# Reading a nanobody interface on a GreA/GreB family elongation factor

How does a binder cover a surface that mixes oily side chains with charged ones? Nonpolar groups favor burial, while charged and polar groups need partners to replace the water they lose. Our target, a GreA/GreB family elongation factor from Alcanivoracaceae, poses this problem to a nanobody. Every structure and outcome here is a model's prediction, and none comes from an experiment.

Target sequence: MVRKYAVRNPCCFPPGPGEISAVLGKLEALNHADGEPRASVGTIVRMEDLLSGEQGFFQLVWPDDAAPEQDRLSILSPLGAALLGARCGDEVTVTLFGCRCDFRVLALREARPPEDSAVPS

Starting nanobody: QLQLVESGGGLVQAGGSLRLSCTASGSPRLMGWFRQGPGKEREFVAVIFIKDGSTYYVDSVKGRFTISRDNAKNTLYLQMNSLKSEDTAVYYCAAVPPGPYSAYLYWGKGTRVTVSS

Here is the predicted structure of the unmutated complex.
């Protein structure tokens, strides 16, 4: 409840150059990634709050598409940046105004199905 | 597909200046500059978000480099002043295409900048 309000009304500061560099570096790495699926722009991330056990999801988006009340989370926000590149099973920690939040990534889903028509049944 | 064409690289003495240009096809969401020095990984230099014009720089170039865009010419610039030998690298223009789920960074072929002491 409280943590959901914090995410919906993020206490984000404008990103600094270090945060921008880290996010762009993660995107570059994702362009060359092989193997396990990783969260990228458009990925819907289902996760568990490790304190309460409550589950939820966010879609990672660019800042100009962000809508926290609709679970669309900017990749430049503290939580969005931490989720970018994450795999299933990863634990993610963010600190917002001294409040530490720990999550586990449960699932990753693409916002769009593959273009191969054999996927939808 | 975005096409990116860089120009303006060259040889310059330390303390000098260069201006890099990048012409992009289309209307990218984000454009920027990266560089790869000898034996190093490609690193972020500067980025501009097209919609709101906000800019961001790596700390090592802040105050010396300026990223800008000429809307009339659809051209991205990087003004590089007070150049140091550490700035020697191949500089790449990068862009993200429009669209809510576009995450792929498109790259130019690069333009070489050599700063001699």
């Amino acid at each position: 409840m409280v943590r959901k309000y914090a995410v919906r009304n993020p206490c984000c500061f404008p990103p600094g150059p270090g945060e921008i560099s880290a996010v762009l570096g993660k995107l570059e790495a994702l362009n060359h990634a092989d193997g396990e699926p990783r969260a990228s722009v458009g990925t819907i991330v289902r996760m568990e709050d490790l304190l309460s056990g409550e589950q939820g999801f966010f879609q990672l988006v660019w800042p100009d598409d962000a809508a926290p009340e609709q679970d669309r989370l900017s990749i430049l926000s503290p939580l969005g940046a931490a989720l970018l590149g994450a795999r299933c099973g990863d634990e993610v920690t963010v600190t917002l105004f001294g409040c530490r939040c720990d999550f586990r990534v449960l699932a990753l889903r693409e916002a769009r199905p593959p273009e191969d028509s054999a996927v939808p049944s | 597909q975005l096409q990116l064409v860089e120009s303006g690289g060259g040889l310059v003495q330390a303390g000098g200046s260069l201006r890099l240009s990048c012409t992009a096809s289309g209307s990218p969401r984000l454009m920027g500059w990266f560089r790869q020095g000898p034996g190093k990984e490609r690193e972020f230099v500067a980025v501009i978000f097209i919609k709101d014009g906000s800019t961001y720089y790596v700390d090592s170039v802040k105050g010396r480099f300026t990223i800008s865009r000429d809307n009339a010419k659809n051209t991205l610039y990087l003004q590089m002043n007070s150049l140091k030998s550490e700035d020697t690298a191949v500089y790449y223009c990068a862009a993200v295409p429009p669209g809510p789920y576009s995450a792929y960074l498109y790259w130019g072929k690069g333009t070489r900048v050599t700063v001699s002491s």

Numbering runs sequentially along each chain, without an antibody scheme. The target offers nonpolar I20, L24, V41, W62 and L76, acidic E28, D64 and D65, and polar N31 and Q59. All mutations are in the binder, and each mutant is built on, and ranked against, the best design so far.

## Y104N

Binder Y104 rests against target N31. Suppose we introduce Y104N: what happens to binding?

Predicted binding stays put, and we keep the starting design. The shorter asparagine only grazes N31, while binder Y56 and Y101 pick up target P14 and R112, respectively. The ring at 104 seems dispensable.

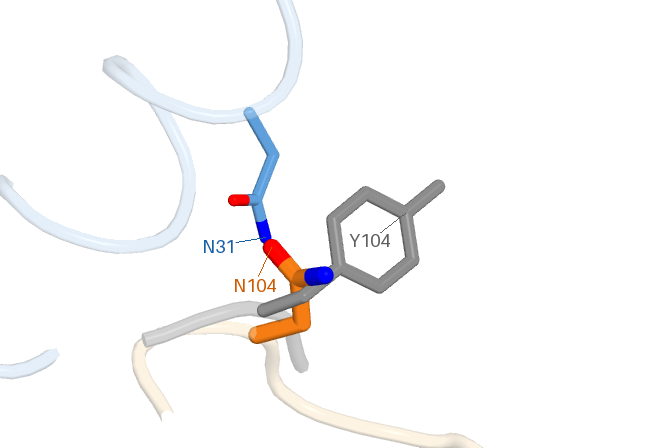
Y104N beside target N31, with the old side chain gray, the new one orange and the target's residues blue. Throughout, dashed lines are the polar contacts of just the one model drawn; the description keeps to bonds found in a majority of the models.

## V96W, Y101D and Y104Q

Binder V96 touches target W62, and Y104 touches target N31. Binder Y101 lies on target G42 and A111 and hydrogen-bonds to Q59. Should we adopt V96W, Y101D and Y104Q?

No; they are predicted to undermine binding. The mutant cannot be placed reliably on the target, so crowding at 96 and loss of the ring at 101 are only possible causes.

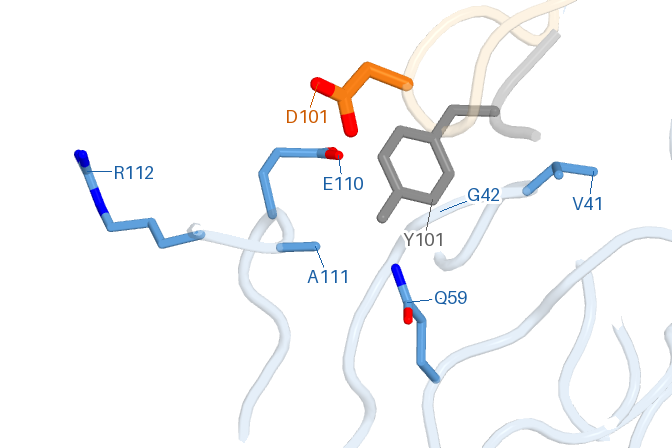
Y101D with target V41, G42, Q59 and A111.

## Y104R

Y104R puts a long, positive side chain where tyrosine meets target N31. How does this mutant compare with the best design so far?

It is predicted to bind comparably, so the starting design stays. Arginine also leans on N31, suggesting that this contact needs no aromatic ring.

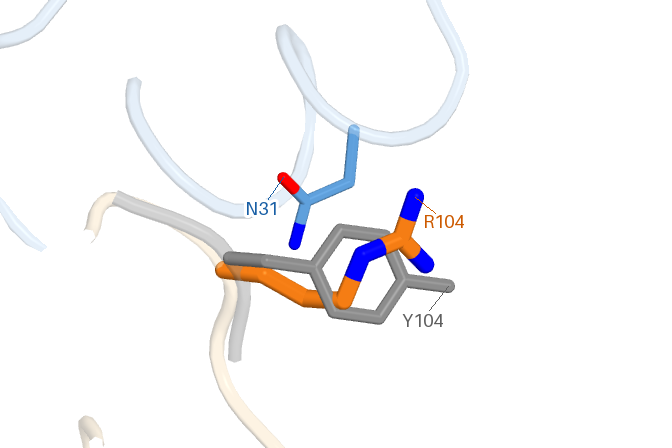
Y104R next to target N31.

## P100R

Binder P100 only brushes target V41, W62 and D65. True or false: P100R would boost affinity?

True, predicted affinity goes up, and R100 is carried forward. The contacts do not explain why: arginine sits near target R72, a like charge that should repel it.

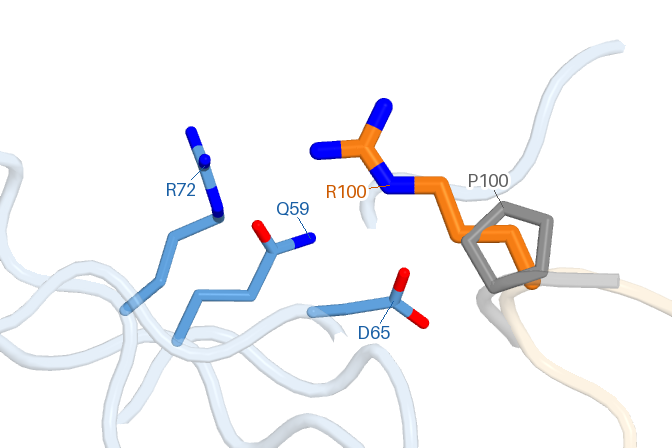
P100R among target Q59, D65 and R72.

## Y56N, A103L and L105P

Binder Y56 covers target P15 and I20, A103 meets target V41, and L105 makes a backbone hydrogen bond with target N31. Which binds more strongly, the Y56N, A103L and L105P mutant or the best design so far?

The best design so far, by a wide predicted margin. No dependable pose emerges. Proline lacks an amide hydrogen and may disturb the backbone bond, and leucine may crowd the target, but neither effect can be separated from losing Y56.

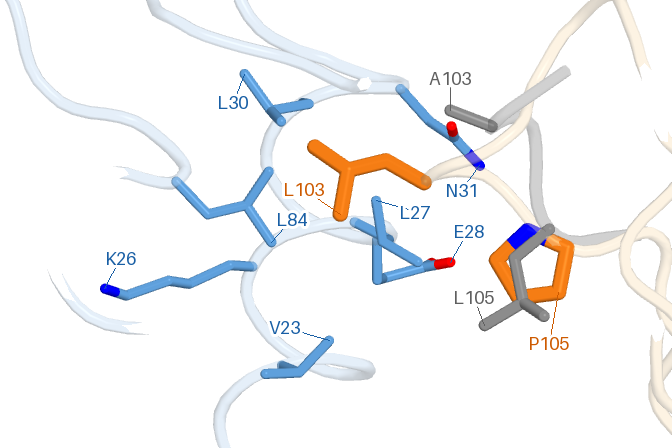
A103L and L105P, laid onto the earlier design's pose, near target L27, E28 and N31.

## Y56R, Y101W and Y104V

Binder Y56 contacts target P15 and I20; Y101 contacts target G42, Q59, A111 and R112; Y104 contacts target N31. Would a mutant with Y56R, Y101W and Y104V outcompete the best design so far?

No, it is expected to lose badly, and its position on the target is uncertain. Since 104 has tolerated other side chains, suspicion falls more on the charge at 56 or the larger ring at 101.

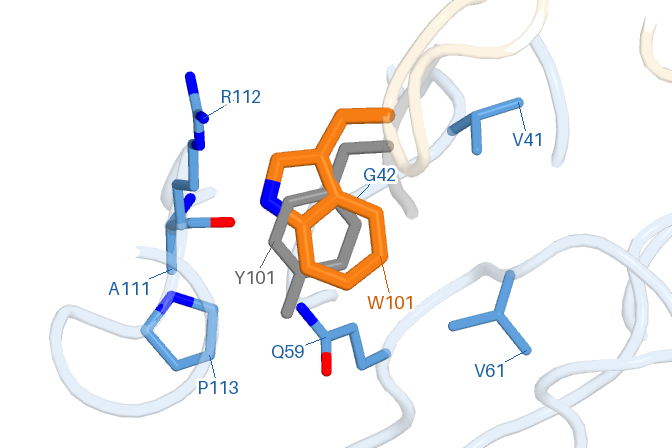
Y101W with target G42, Q59, A111 and R112.

## F49I and S102W

Binder F49 sits against target W62, P63 and L76, while binder S102 makes a backbone hydrogen bond with that same W62. What happens with F49I and S102W?

Predicted binding falls sharply, with no trustworthy pose to inspect. Both mutations could disturb the fit around W62, one by removing a ring and the other by adding bulk.

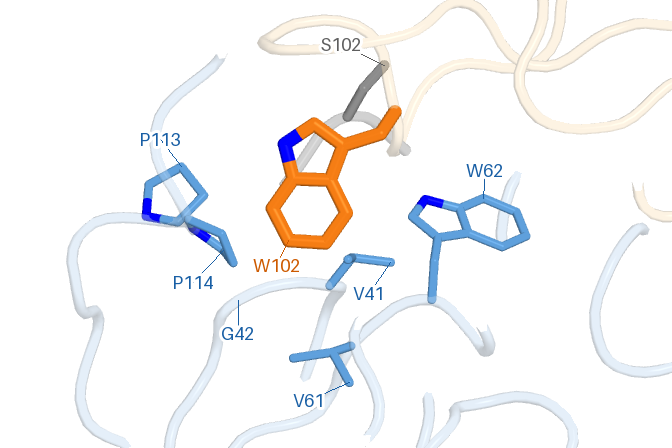
S102W near target V41, V61 and W62.

## I50V, K51P and Y104R

Binder I50 has no lasting target contact, K51 lies against target D64, and Y104 against target N31. Are I50V, K51P and Y104R worth keeping?

Yes; they are predicted to boost binding, and all three join R100. V50 still lacks a steady contact, P51 still meets D64, and R104 only skims N31. Y104R alone made little difference earlier, which hints at an effect of 50 or 51 on loop shape, though the contacts offer no explanation.

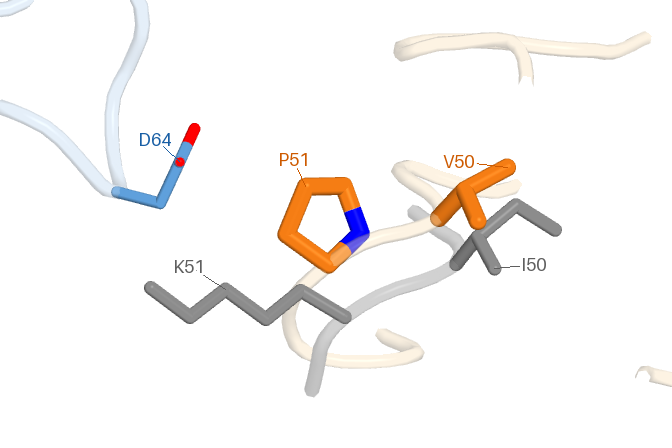
K51P and I50V with target D64.

## Y56T and L105Y

Binder Y56 lies over target P15 and I20, and L105 has its backbone bond to target N31. After Y56T and L105Y, how does binding compare?

It is predicted to be far worse. T56 touches target P17 and I20, and Y105 meets target L24 but loses the N31 bond. Binder F49 leaves target W62 and L76 for D64, and binder R42 loses its salt bridge to target E28. Such scattered changes suggest that the whole binder shifts.

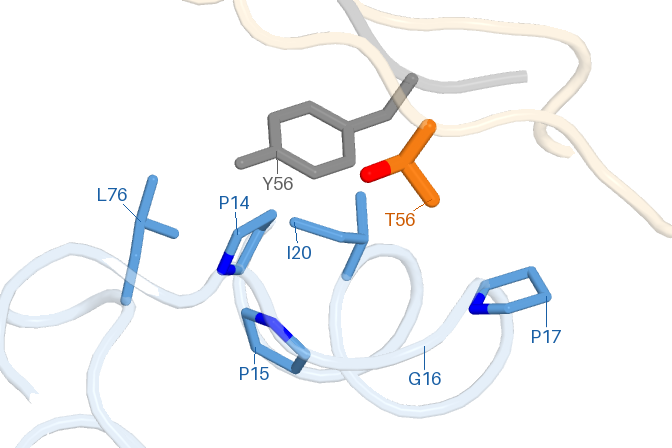
Y56T near target P15, P17 and I20.

## F49S

The ring of binder F49 spans target W62, P63 and L76. True or false: F49S would raise affinity?

False; computed affinity drops steeply. Serine touches target F13 instead, and binder F44 loses target P17. This single mutation isolates position 49: a small polar group apparently cannot cover that nonpolar patch.

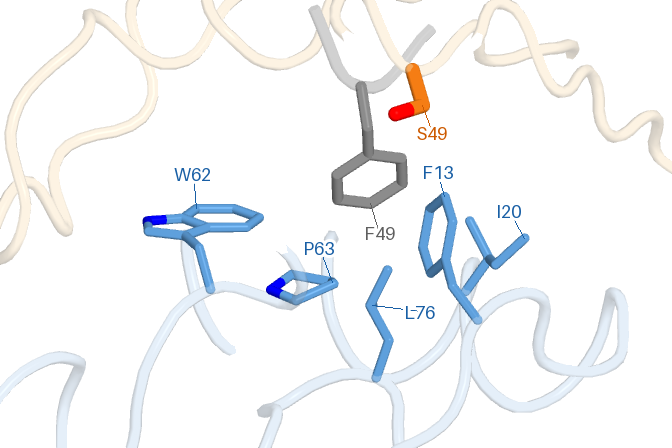
F49S among target F13, W62, P63 and L76.

## P51N

Binder P51 rests on target D64. Rank P51N against the best design so far: which binds more strongly?

Neither; they look equivalent in the prediction, and P51 stays. Asparagine keeps the contact and adds a hydrogen bond to D64, which may merely repay the cost of displacing water.

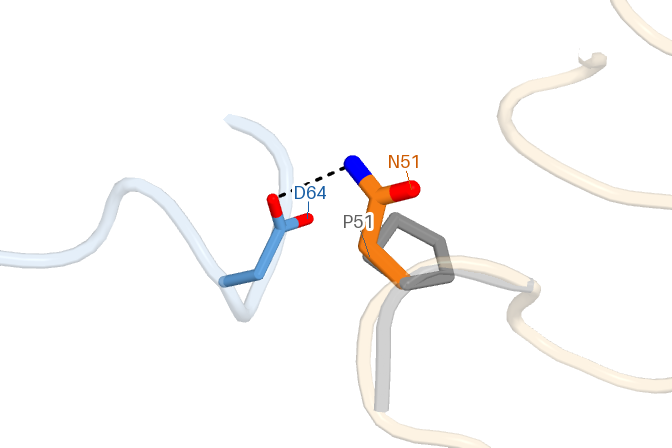
P51N beside target D64.

## F49I and Y56N

Binder F49 covers target W62, P63 and L76, and Y56 covers target P15 and I20. Would F49I with Y56N outcompete the best design so far?

No, it is predicted to lose heavily. I49 scarcely reaches L76, while N56 keeps I20 and hydrogen-bonds to the backbone of P15. A new polar bond seems poor compensation for two lost rings.

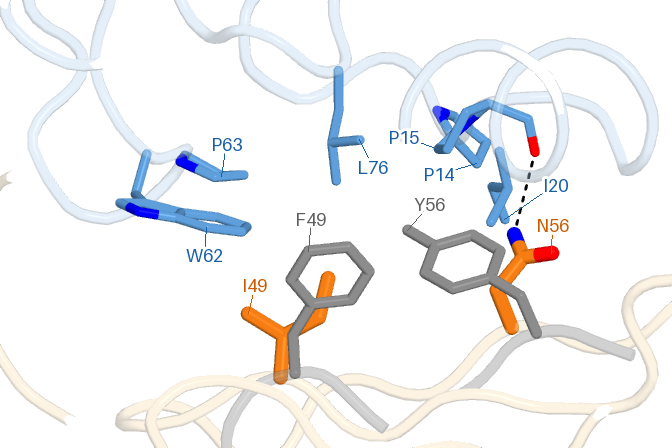
Y56N and F49I with target P15, I20, W62 and L76.

## P51K, R100P and R104Y

Binder P51 meets target D64, R100 now only grazes target V41, W62 and D65, and R104 brushes target N31. What happens if P51K, R100P and R104Y restore the starting residues?

Modelled binding decreases greatly. Yet K51 and P100 make much the same contacts as the residues they replace, and Y104 meets N31 more fully. The contacts leave this loss unexplained.

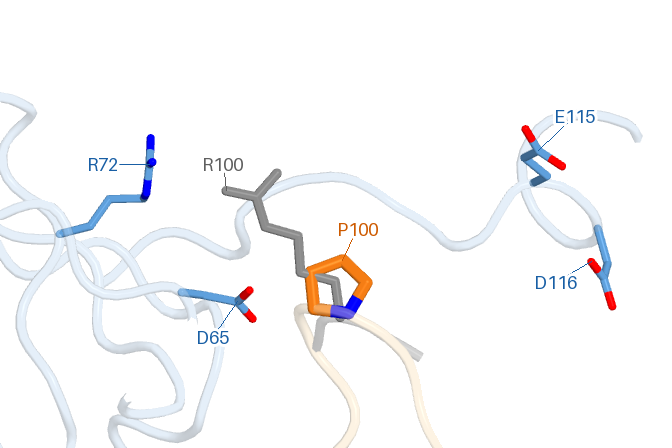
R100P near target D65, R72, E115 and D116.

## L30I

Binder L30 bridges target L24 and W62. Should L30I go into the design?

No; it is expected to weaken binding. Isoleucine keeps W62 but loses L24, and binder R42 loses its salt bridge to target E28, although binder R100 and R104 settle against target D65 and N31, respectively. Branching closer to the backbone may fit this spot less well.

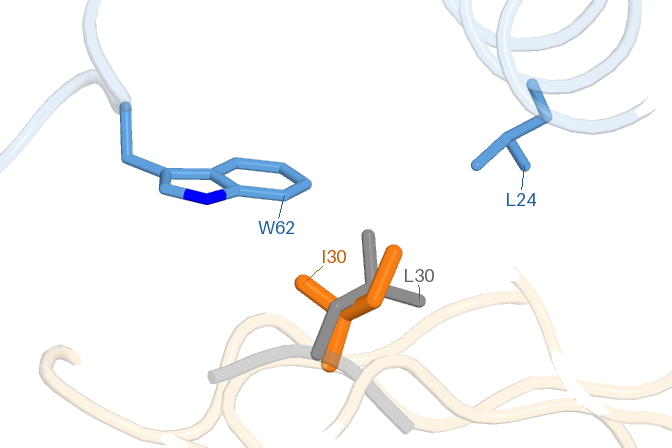
L30I with target L24 and W62.

## P51G and Y101F

Binder P51 touches target D64. Binder Y101 lies across target V41, G42, Q59, A111 and P114, hydrogen-bonding to Q59. Following P51G and Y101F, how does the binder compare?

It is predicted to bind better, and both mutations are carried forward. G51 hardly reaches D64, and F101 keeps its neighbors except P114 but loses the hydrogen bond. Binder Y56 gains target L76 and R100 gains target P114, while binder R42 loses its salt bridge to target E28. Glycine may let the loop settle differently, but this pair alone cannot assign credit.

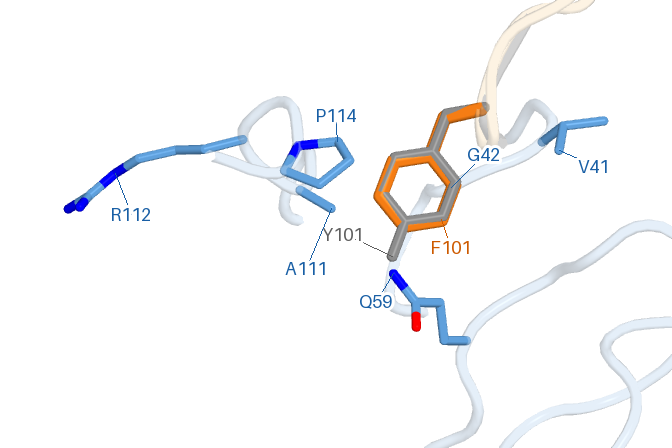
Y101F among target V41, G42, Q59, A111 and P114.

## G51K, F101T and R104Y

Binder G51 skims target D64, F101 covers target V41, G42, Q59 and A111, and R104 meets target N31. True or false: G51K, F101T and R104Y would boost affinity?

False; predicted affinity goes far down. K51 touches D64 and Y104 touches N31, but T101 only brushes V41 and G42. Binder Y56 and R100 lose target L76 and P114, and binder W107 loses a hydrogen bond to target E28. The missing ring at 101 is a plausible cause, though K51 may contribute.

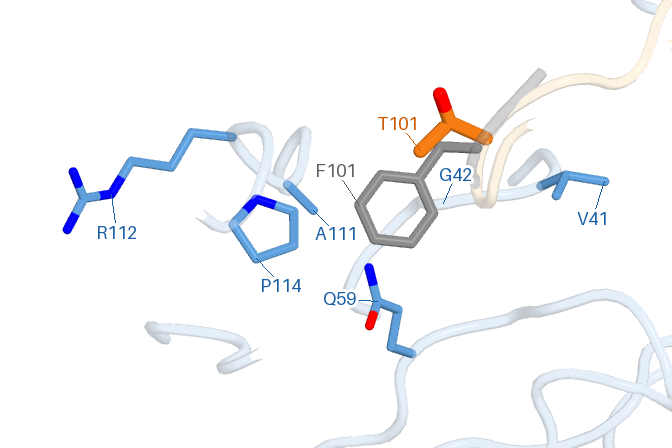
F101T with target V41, G42, Q59 and A111.

## F101Y

F101Y returns a hydroxyl to the ring lying on target V41, G42, Q59 and A111. Which binds more strongly, this mutant or the best design so far?

Neither, by prediction, so F101 stays. Tyrosine regains the Q59 hydrogen bond but loses V41. Binder R42 recovers its salt bridge to target E28, and R100 loses target P114. The hydroxyl seems to matter little, which points to P51G as the likelier source of the earlier gain.

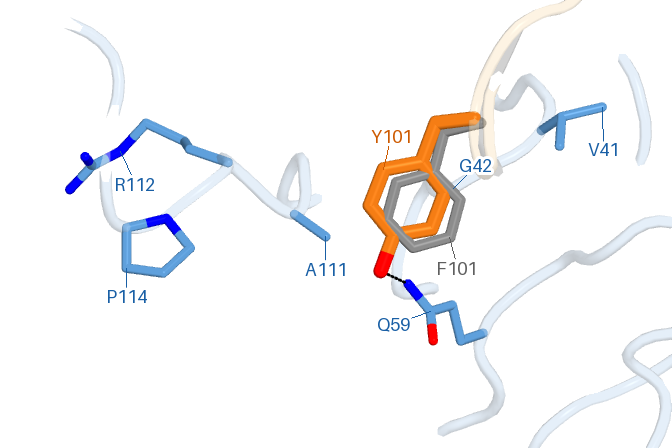
F101Y near target V41, G42, Q59 and A111.

## F49T and A103M

Binder F49 rests on target W62, P63 and L76, and A103 on target V41. Would F49T with A103M outcompete the best design so far?

No, it is predicted to fall far behind, and no reliable pose is found. Losing the ring at 49 could suffice, as with F49S, so we cannot judge methionine separately.

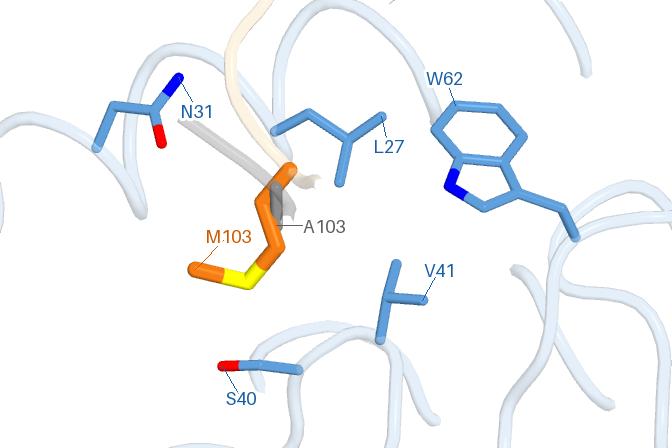
A103M among target L27, N31, V41 and W62.

## What this target wants from a binder

The best design overall carries I50V, K51G, P100R, Y101F and Y104R. It ranks far above the start in predicted binding, and its interface is modelled with confidence.

Final sequence: QLQLVESGGGLVQAGGSLRLSCTASGSPRLMGWFRQGPGKEREFVAVIFVGDGSTYYVDSVKGRFTISRDNAKNTLYLQMNSLKSEDTAVYYCAAVPPGRFSARLYWGKGTRVTVSS

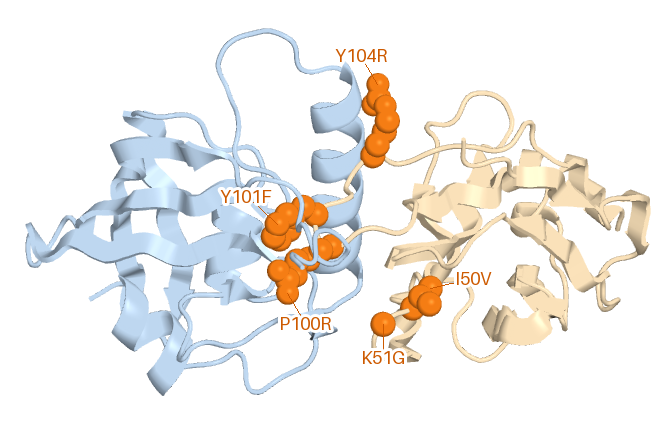
The final complex, with the target pale blue, the binder pale orange and side chains that differ from the start as orange spheres.

The predictions favor broad coverage of the target's nonpolar patches. The clearest case is binder F49 on target W62, P63 and L76. Phenylalanine or tyrosine serves at binder 101, over target G42, Q59 and A111, and leucine beats isoleucine at binder 30. Binder Y56, on target P15, I20 and L76, also seems worth keeping, though it is never mutated alone.

Other contacts are modelled but untested by mutation. Binder F34, F44 and V47 gather around target L24, binder R29 forms salt bridges with target D64 and D65, and binder W107 hydrogen-bonds to target E28.

The predictions also favor arginine over proline at binder 100 and probably glycine at 51, for reasons the contacts leave open, while 104 accepts tyrosine, asparagine or arginine. They disfavor small replacements for the ring at 49, and combinations that remove the rings at 56 or 101, enlarge 96, 102 or 103, or replace L105. An extra side-chain hydrogen bond to target D64 or Q59 brings no clear predicted gain, so preserve the aromatic packing first.